Engineer: The target is a gammaproteobacterial protein of the esterase-like activity of phytase family, possibly a single domain of it.

Target sequence: GYLLPAEYANRRQNRGMEGLTITPDQKKLVGIMQSSMSNPDASVASSDLVRIILIDLQTKAISQYLYQQEADSKQHSNTAITALNSTDFLVAERDDDFYKDNLKAFKRVYKINLNAATDLEQVQPSSAMQQDVNLGLMIDGQTVEQYVLTAGWSGLAAHGILPVSKTLLVDLVERLDYPHDKVEGLWVIDEQHLAVINDDDYGFSETDGVLEQKYLDVDQSMIDSNTLYIMDGLDLTPSAE

Starting minibinder: MLRPVYKFRMSSRQVRKMKRFKRRIIEELANFDDNDDWLTELIKKFINVMKELAEVFKKDKGDYYEIIIS

The predicted pose of the binder on its target:
């Protein structure tokens, strides 16, 4: 049988699920989409609404939650997730900019909690809301991806649809002088240490169909490389509950 | 700064291994042909890669070895 709900067939090309983790008890597999899906089809514009899926590995029961990306003129991607416990996670959210090209490059890790968030799979049918076997939760005849574009998160909240709670844990540019364009890996090593890794794309980027060497500085003295950063002194405690 | 940061160069092999197992798990989740045995084995391999990262850190704190990224 299928493990992913049918609406995940409507992910954007090359913008699918990138973050994946297991809870510490090894019972739940948790994934986060990079960005909003084209659900039901490509006419649906991108938004800040991103799905998180949680799969019970024993029962195969599915839960789904919504993550709200930060407002920005640049598209963000959620590219990594790691678990603190079964309800609390760390999520990477980033743009594609190198610091050398944009002093406001966005590279952040957020602490999220599921406890007050709506499990989309548990939403009961009403006059306004129905579960569609192919498209997931529908609100006034629209998918959640469509609905958020016109009614916003306040419209979702009016129907009792709430995203995960979200608190900034660390801004990687501020904390590490993070020069890379990508954040691709995130892992809690222990209660005191968080690991982050980039992806150097083998040291190249593509501009207008031409491969170019990826440099981390304007003087082109530092080529991008795969670098593991391990940070101490962050609040890695889960939320109460 | 006031808070320590440890910085390590990582081999492209280790990074690709991590991404390969993660990609395979995601592909199995999206595939119409569900196979629980394969998914369990891929998840175990993903966990082992993450444990290797912890071992690198523990060895470096009591040792002077470093992973080189090429």
């Amino acid at each position: 049988g299928y493990l992913l709900p049918a609406e995940y067939a409507n992910r954007r090309q090359n913008r699918g699920m990138e973050g994946l983790t297991i809870t510490p008890d090894q019972k739940k597999l948790v994934g986060i989409m990079q960005s909003s899906m084209s659900n039901p089809d490509a006419s649906v514009a991108s938004s800040d609404l991103v799905r998180i899926i949680l799969i019970d590995l024993q029962t195969k029961a599915i839960s789904q939650y919504l993550y709200q990306q930060e407002a920005d003129s640049k598209q963000h991607s959620n590219t990594a997730i790691t678990a603190l416990n079964s309800t609390d996670f760390l999520v990477a959210e980033r743009d594609d900019d190198f610091y050398k090209d944009n002093l406001k490059a966005f590279k952040r890790v957020y602490k999220i909690n599921l406890n007050a968030a709506t499990d989309l799979e548990q939403v009961q049918p009403s006059s306004a809301m129905q579960q569609d076997v192919n498209l997931g939760l529908m609100i006034d005849g629209q998918t959640v991806e469509q609905y958020v574009l016109t009614a916003g998160w306040s419209g979702l909240a009016a129907h009792g649809i709430l995203p995960v709670s979200k608190t900034l844990l660390v801004d990687l540019v501020e904390r590490l002088d993070y020069p890379h364009d990508k954040v691709e890996g995130l892992w809690v090593i222990d209660e005191q240490h968080l690991a982050v890794i980039n992806d150097d794309d083998y040291g190249f980027s593509e501009t207008d169909g031409v491969l170019e060497q990826k440099y981390l500085d304007v003087d082109q003295s530092m080529i991008d490389s795969n670098t593991l950063y391990i940070m101490d002194g962050l609040d890695l405690t889960p939320s109460a509950e | 700064m006031l808070r320590p940061v440890y910085k390590f160069r990582m081999s492209s092999r280790q990074v690709r291994k991590m991404k390969r197992f993660k990609r395979r798990i995601i592909e199995e989740l999206a595939n119409f042909d569900d196979n629980d045995d394969w998914l369990t084995e891929l998840i175990k391999k993903f966990i082992n890669v993450m444990k290797e990262l912890a071992e690198v850190f523990k060895k470096d704190k009591g040792d002077y070895y470093e992973i080189i990224i090429s």

Analyst: Every structure and binding outcome here comes from computational prediction rather than measurement.

Engineer: In the binder's second helix, Phe57 rests against the target's His193 and Ile230. Is F57D a help, a hindrance, or neither?

Analyst: A hindrance, by prediction, and the variant has no reliable pose. Aspartate probably fits poorly because it brings charge to a largely nonpolar patch.

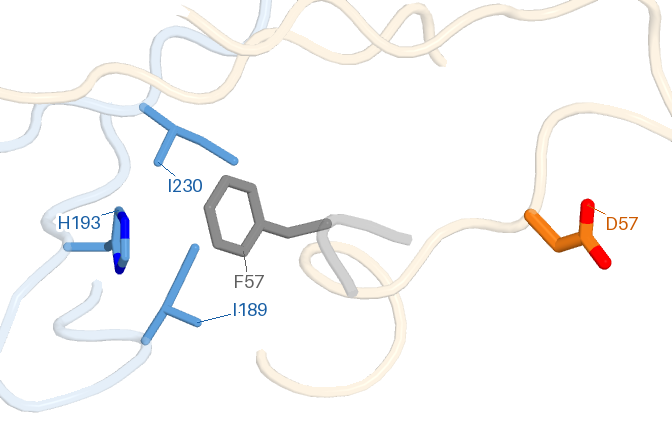
F57D overlaid on the earlier pose near target Ile189, His193 and Ile230, with the old side chain gray, the new one orange and target residues blue. These views use one predicted model apiece and draw its polar contacts as dashes; the discussion ignores those that don't recur across predictions.

Engineer: Binder Arg3, in a loop, hydrogen-bonds with target Arg175 and Gly233. Should R3W go into affinity maturation?

Analyst: It's optional; predicted binding seems unaffected. Tryptophan lies against the same two residues, perhaps making up in packing for the lost hydrogen bonds.

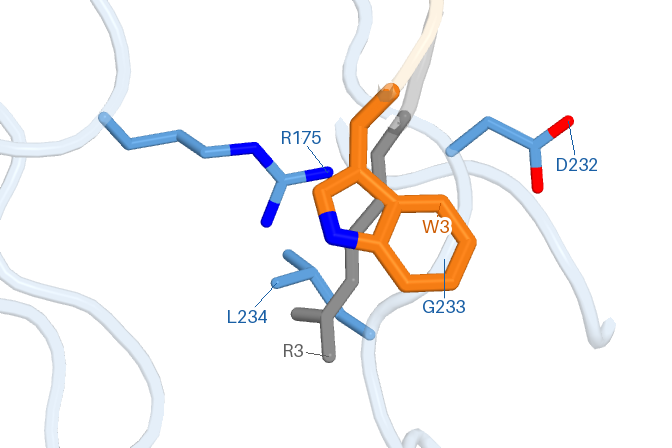
R3W beside target Arg175 and Gly233.

Engineer: The binder's strand pairs with target Ile230 through Tyr6, while its first-helix Ile26 touches target Met17, Glu18 and Leu20. Evaluate Y6G+I26S: better, worse, or equivalent?

Analyst: A worse binder in the model, which cannot place it with confidence. Glycine may loosen the strand and serine gives up hydrophobic bulk, but either could be responsible.

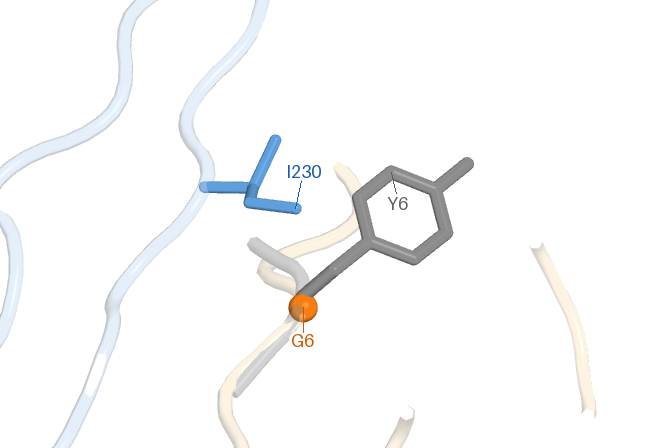
Y6G next to target Ile230.

Engineer: Besides Arg3's contacts, binder Pro4 makes backbone bonds to target Arg175 and Asp232, and Ala30 grazes target Leu4. Assess whether R3W+P4M+A30F damages binding.

Analyst: It doesn't; computed binding is stable. Trp3 packs as before, Met4 keeps the Asp232 pairing, and Phe30 reaches target Leu4, Tyr8 and Arg11. The extra contact brings no evident gain.

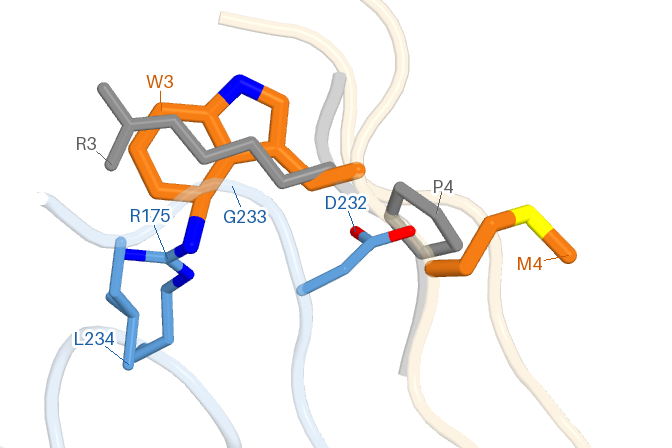
R3W and P4M near target Arg175, Asp232 and Gly233.

Engineer: Binder Asp34 brushes target Leu3, Phe57 meets target His193 and Ile230, and Ile69 has no lasting partner. How does binding shift, if at all, with D34A+F57V+I69A?

Analyst: It isn't predicted to shift. The alanines contribute little contact, while Val57 packs against target Ile189 and Ile230. A smaller side chain seems tolerable there if it stays hydrophobic.

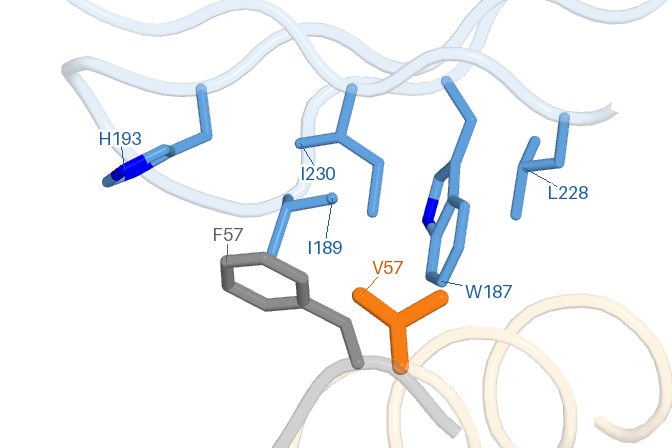
F57V among target Trp187, Ile189 and Ile230.

Engineer: Along the binder's second helix, Asp36 forms a salt bridge with target Lys60, Leu39 skims target Leu3, and Ile47 contacts target Ile22 and Gln26. Your verdict on D36N+L39Y+I47V?

Analyst: A predicted hindrance, with no dependable pose. Losing the charge pair or shortening the isoleucine might explain it, though the three changes can't be separated.

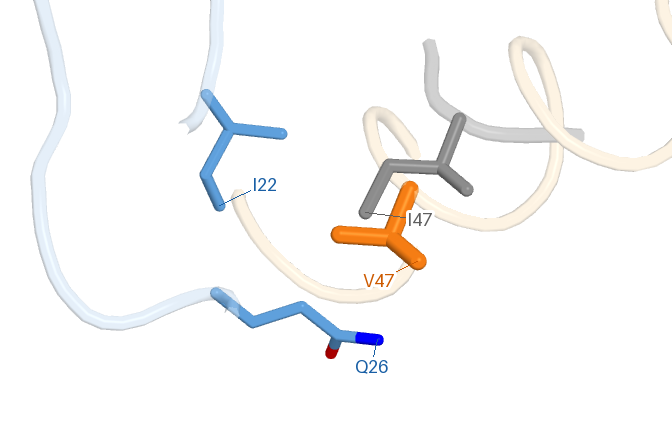
I47V facing target Ile22 and Gln26.

Engineer: Binder Phe46, on that same helix, covers target Leu20. Does F46I belong in affinity maturation?

Analyst: No; it seems to undermine modelled binding, and the placement becomes uncertain. Isoleucine is also hydrophobic, so the ring's reach or shape probably matters.

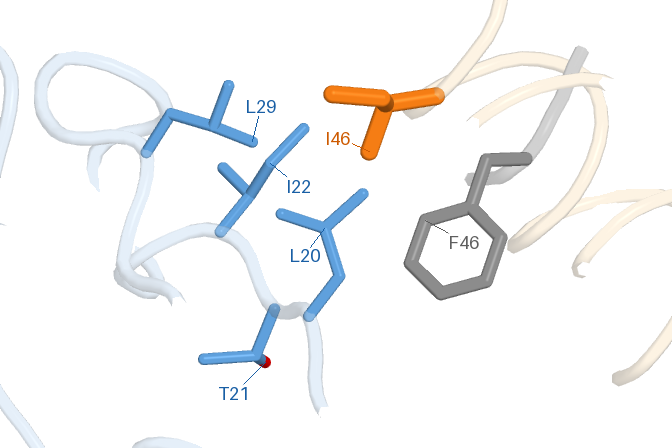
F46I overlaid on the earlier pose near target Leu20 and Ile22.

Engineer: Binder Ile25 also touches target Leu20, and binder Leu53 and Ala54 lie against target Trp187. Is I25H+L53A+A54Y better, worse, or equivalent?

Analyst: Worse, the prediction says, and no convincing complex emerges. Histidine adds polarity, alanine removes packing and tyrosine may crowd the tryptophan; any of these could contribute.

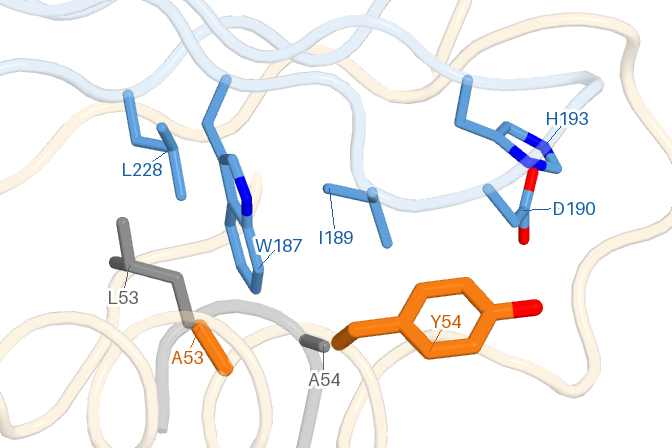
L53A and A54Y overlaid on the earlier pose around target Trp187.

Engineer: Just after the binder's strand, Met10 nestles against target Ile197, Asn226 and Leu228, with a backbone bond to Asn226. Does M10I damage binding?

Analyst: It doesn't; predicted binding improves, and this becomes the current lead. The contacts are unchanged, so they don't explain the gain. The stiffer, branched side chain may steady the end of the strand.

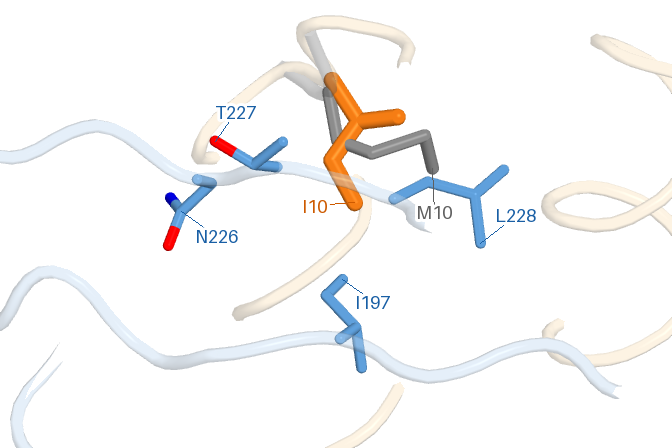
M10I against target Ile197, Asn226 and Leu228.

Engineer: Binder Phe57 sits on target His193 and Ile230, while third-helix Glu66 has no regular partner. Which way, if any, does F57N+E66Y move binding?

Analyst: Sharply downward in the prediction. Neither new residue holds a contact. Given the aspartate and valine variants, I suspect polarity at 57, although E66Y may contribute.

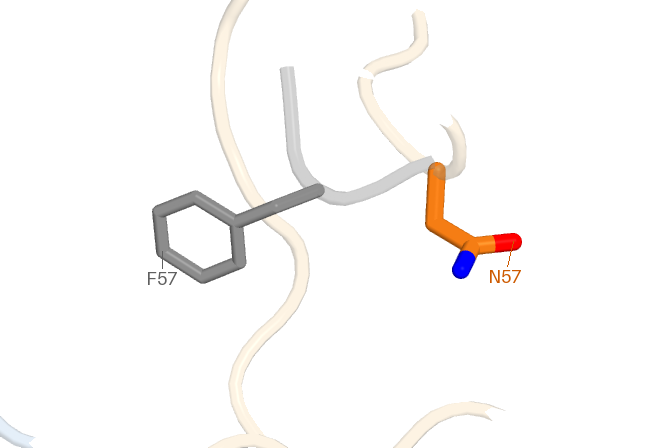
F57N, with the old binder overlaid on the new pose and no target residue close enough to draw.

Engineer: Binder Pro4 pairs with target Asp232. The binder's Leu29 bonds to target Leu4's backbone and packs with the target's Leu4, Leu29 and Ile55. Does P4K+L29P help, hinder, or neither?

Analyst: It's predicted to hinder severely, leaving no trustworthy pose. Proline lacks an amide hydrogen and distorts helices, so L29P is a plausible cause, but it isn't isolated.

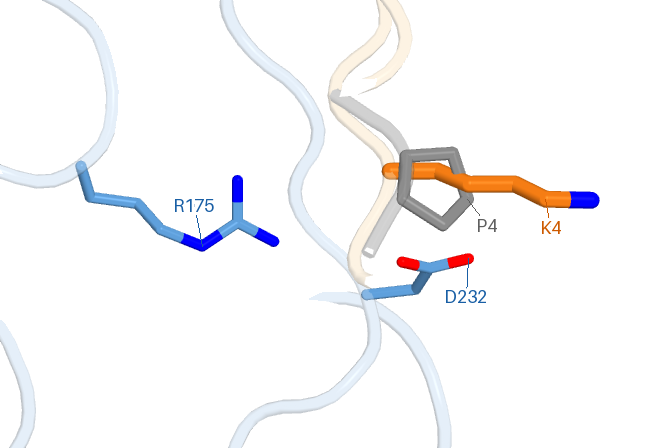
P4K near target Arg175 and Asp232.

Engineer: In the current lead, Asn31 in a loop and Leu39 and Lys61 in the second helix make no consistent target contact. Should N31S+L39F+K61L go into maturation?

Analyst: Yes; it seems to boost computed binding and becomes the current lead. Phe39 meets target Leu3, Leu57 and Lys60, Leu61 reaches target Ile230, and Ser31 just brushes target Tyr2. Added hydrophobic packing at both ends of the helix may be the reason, though a few contacts elsewhere come and go.

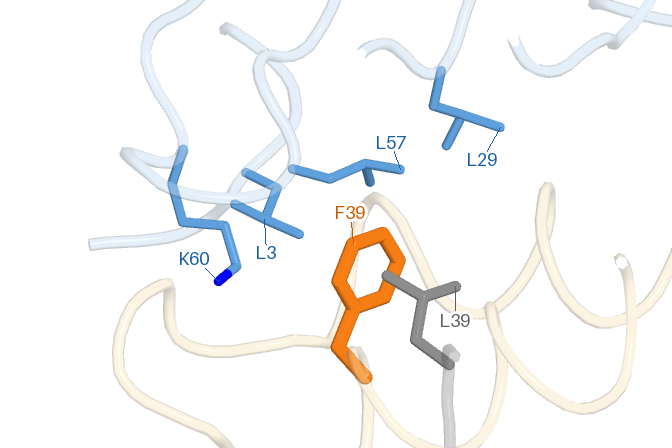
L39F among target Leu3, Leu29, Leu57 and Lys60.

Engineer: Binder Pro4 bonds to target Arg175 and Asp232, Val5 touches target Leu176, and loop residue Phe32 packs and pairs with target Leu3. How do you rate P4K+V5D+F32S?

Analyst: A better binder in the model, so it's now the current lead. Asp5 keeps the Leu176 contact and forms a salt bridge with Arg175, Lys4 retains the Asp232 pairing, and Ser32 makes only glancing contact. The charge pair may help, but it didn't come alone. Lysine being acceptable at 4 also points toward L29P for the earlier drop.

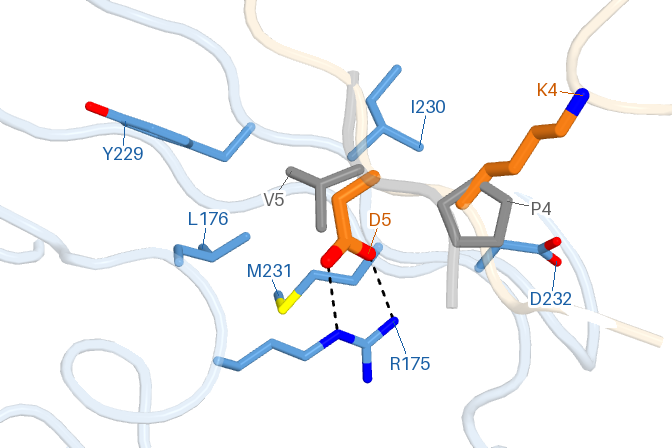
V5D and P4K beside target Arg175, Leu176 and Asp232.

Engineer: Binder Ala30 and Asp33 only graze target Leu4 and Gly1, respectively. Is A30Y+D33K damaging?

Analyst: No; expected binding holds steady, and the current lead stays. Tyr30 packs on target Leu4 and Arg11 and hydrogen-bonds to target Met17's backbone, while Lys33 meets target Tyr2. Binder Leu29 loses its backbone bond, possibly offsetting those additions.

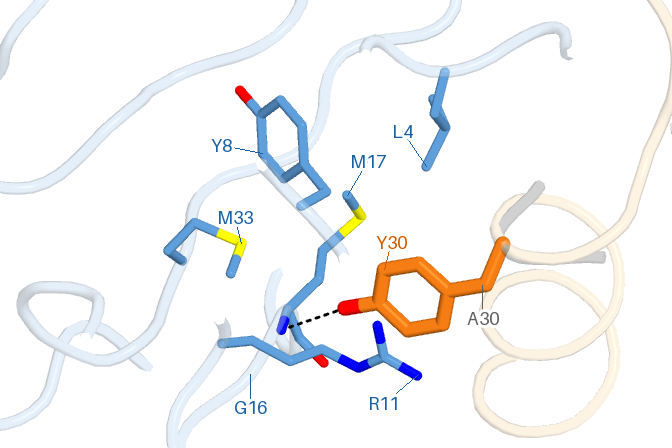
A30Y near target Leu4, Arg11 and Met17.

Engineer: Binder Val15 in the first helix and Thr40 in the second have no stable target partners. How does binding respond to V15F+T40D?

Analyst: The prediction shifts upward, making this the current lead. Phe15 reaches target Glu184 and Ile197, and Asp40 gains a hydrogen bond to target Tyr2 and a salt bridge with target Lys60. Both seem to suit their surroundings, so I can't credit just one.

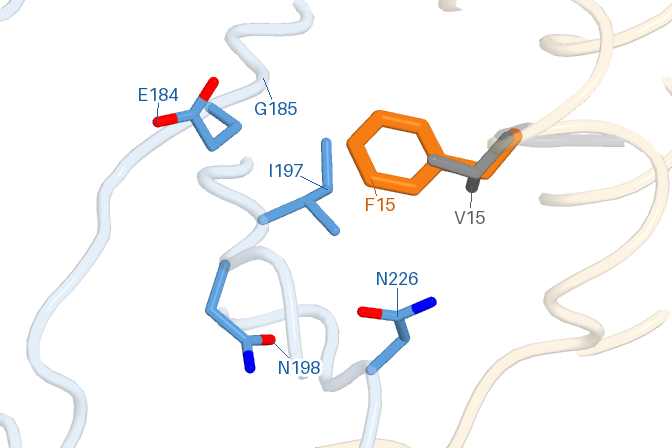
V15F beside target Glu184 and Ile197.

Engineer: Binder Arg9, on the strand, packs against and hydrogen-bonds to target Ser225, and Ala30 still skims target Leu4. Is R9E+A30Y a help or a hindrance?

Analyst: Neither, really, as modelled. Glu9 keeps a hydrogen bond to Ser225, and Tyr30 again finds target Leu4, Arg11 and Met17. Filling that space seems to add little.

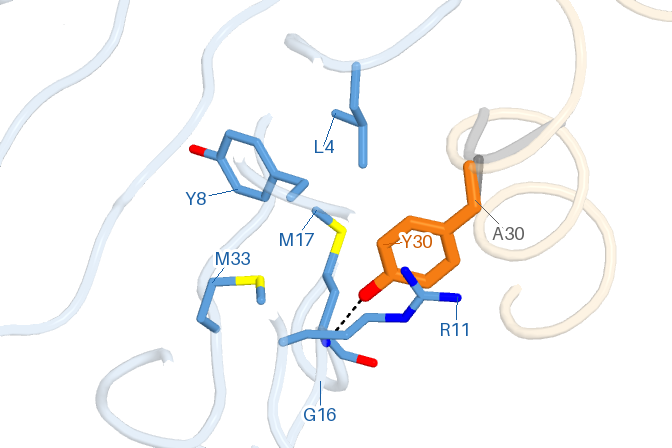
A30Y with target Leu4, Tyr8, Arg11 and Met17.

Engineer: And should R9E alone, at that same Ser225 contact, enter maturation?

Analyst: It's optional; computed binding seems unchanged, so the current lead keeps arginine. The hydrogen bond survives the charge reversal, probably because a serine hydroxyl can both donate and accept.

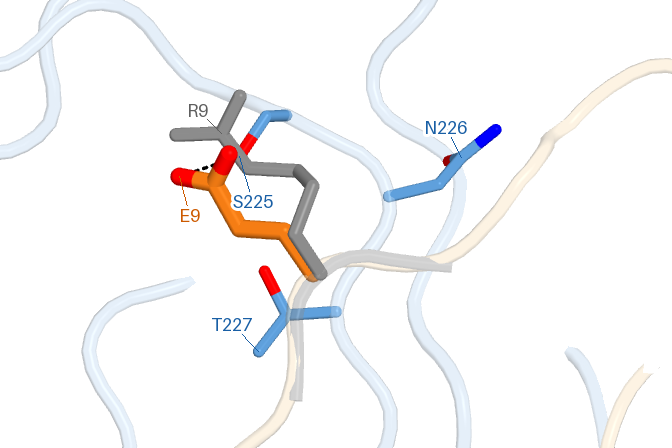
R9E next to target Ser225.

Engineer: Binder Phe46 now spans target Leu20 and Ile22. Evaluate F46Q.

Analyst: A far worse binder, by prediction. Glutamine keeps Ile22 but loses Leu20, and some distant contacts rearrange. Together with the isoleucine variant, this suggests the site needs a large nonpolar ring.

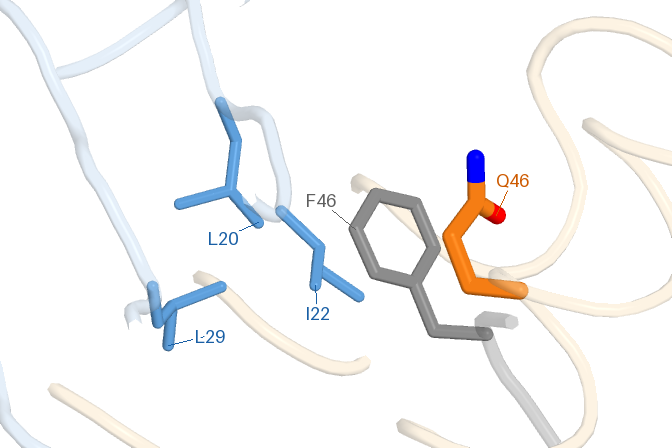
F46Q near target Leu20, Ile22 and Leu29.

Engineer: Which design comes out best overall?

Analyst: The current lead, carrying P4K+V5D+M10I+V15F+N31S+F32S+L39F+T40D+K61L. It is predicted to bind far better than the start, with a confidently modelled interface.

Final sequence: MLRKDYKFRISSRQFRKMKRFKRRIIEELASSDDNDDWFDELIKKFINVMKELAEVFKKDLGDYYEIIIS

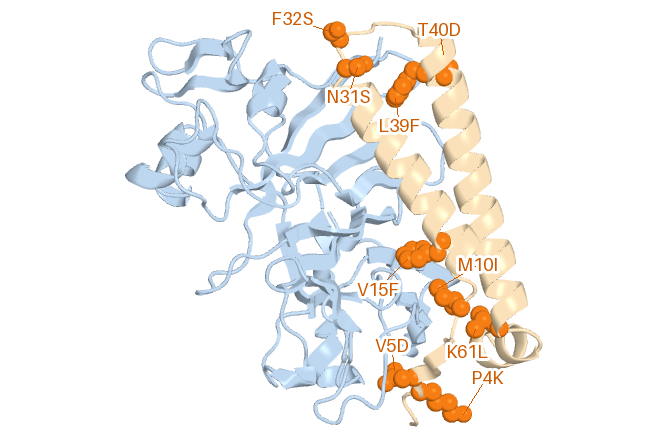
The final complex, with the target pale blue, the binder pale orange and side chains that differ from the start as orange spheres.

Engineer: So what does this target want from a binder?

Analyst: The predictions favor a binder strand, residues 4 to 10, pairing with the target's backbone from Asn226 to Asp232, with isoleucine preferred over methionine at 10. Alongside it, they favor hydrophobic helix faces: binder Phe46, with Ile25 and Ile26, over target Leu20, binder Leu29 against target Leu4, and a nonpolar residue at 57 near target Trp187.

Binder Phe15, Phe39 and Leu61 extend that packing, while Asp5 and Asp40 complement target Arg175 and Lys60, though all of these arrived in combinations. Binder positions 3, 9 and 30 look permissive.

The predictions argue against replacing Phe46 with isoleucine or glutamine and against polar residues at 57. Less certainly, they also disfavor proline at 29, glycine in the strand, and shrinking the helices' hydrophobic contact residues or making them polar.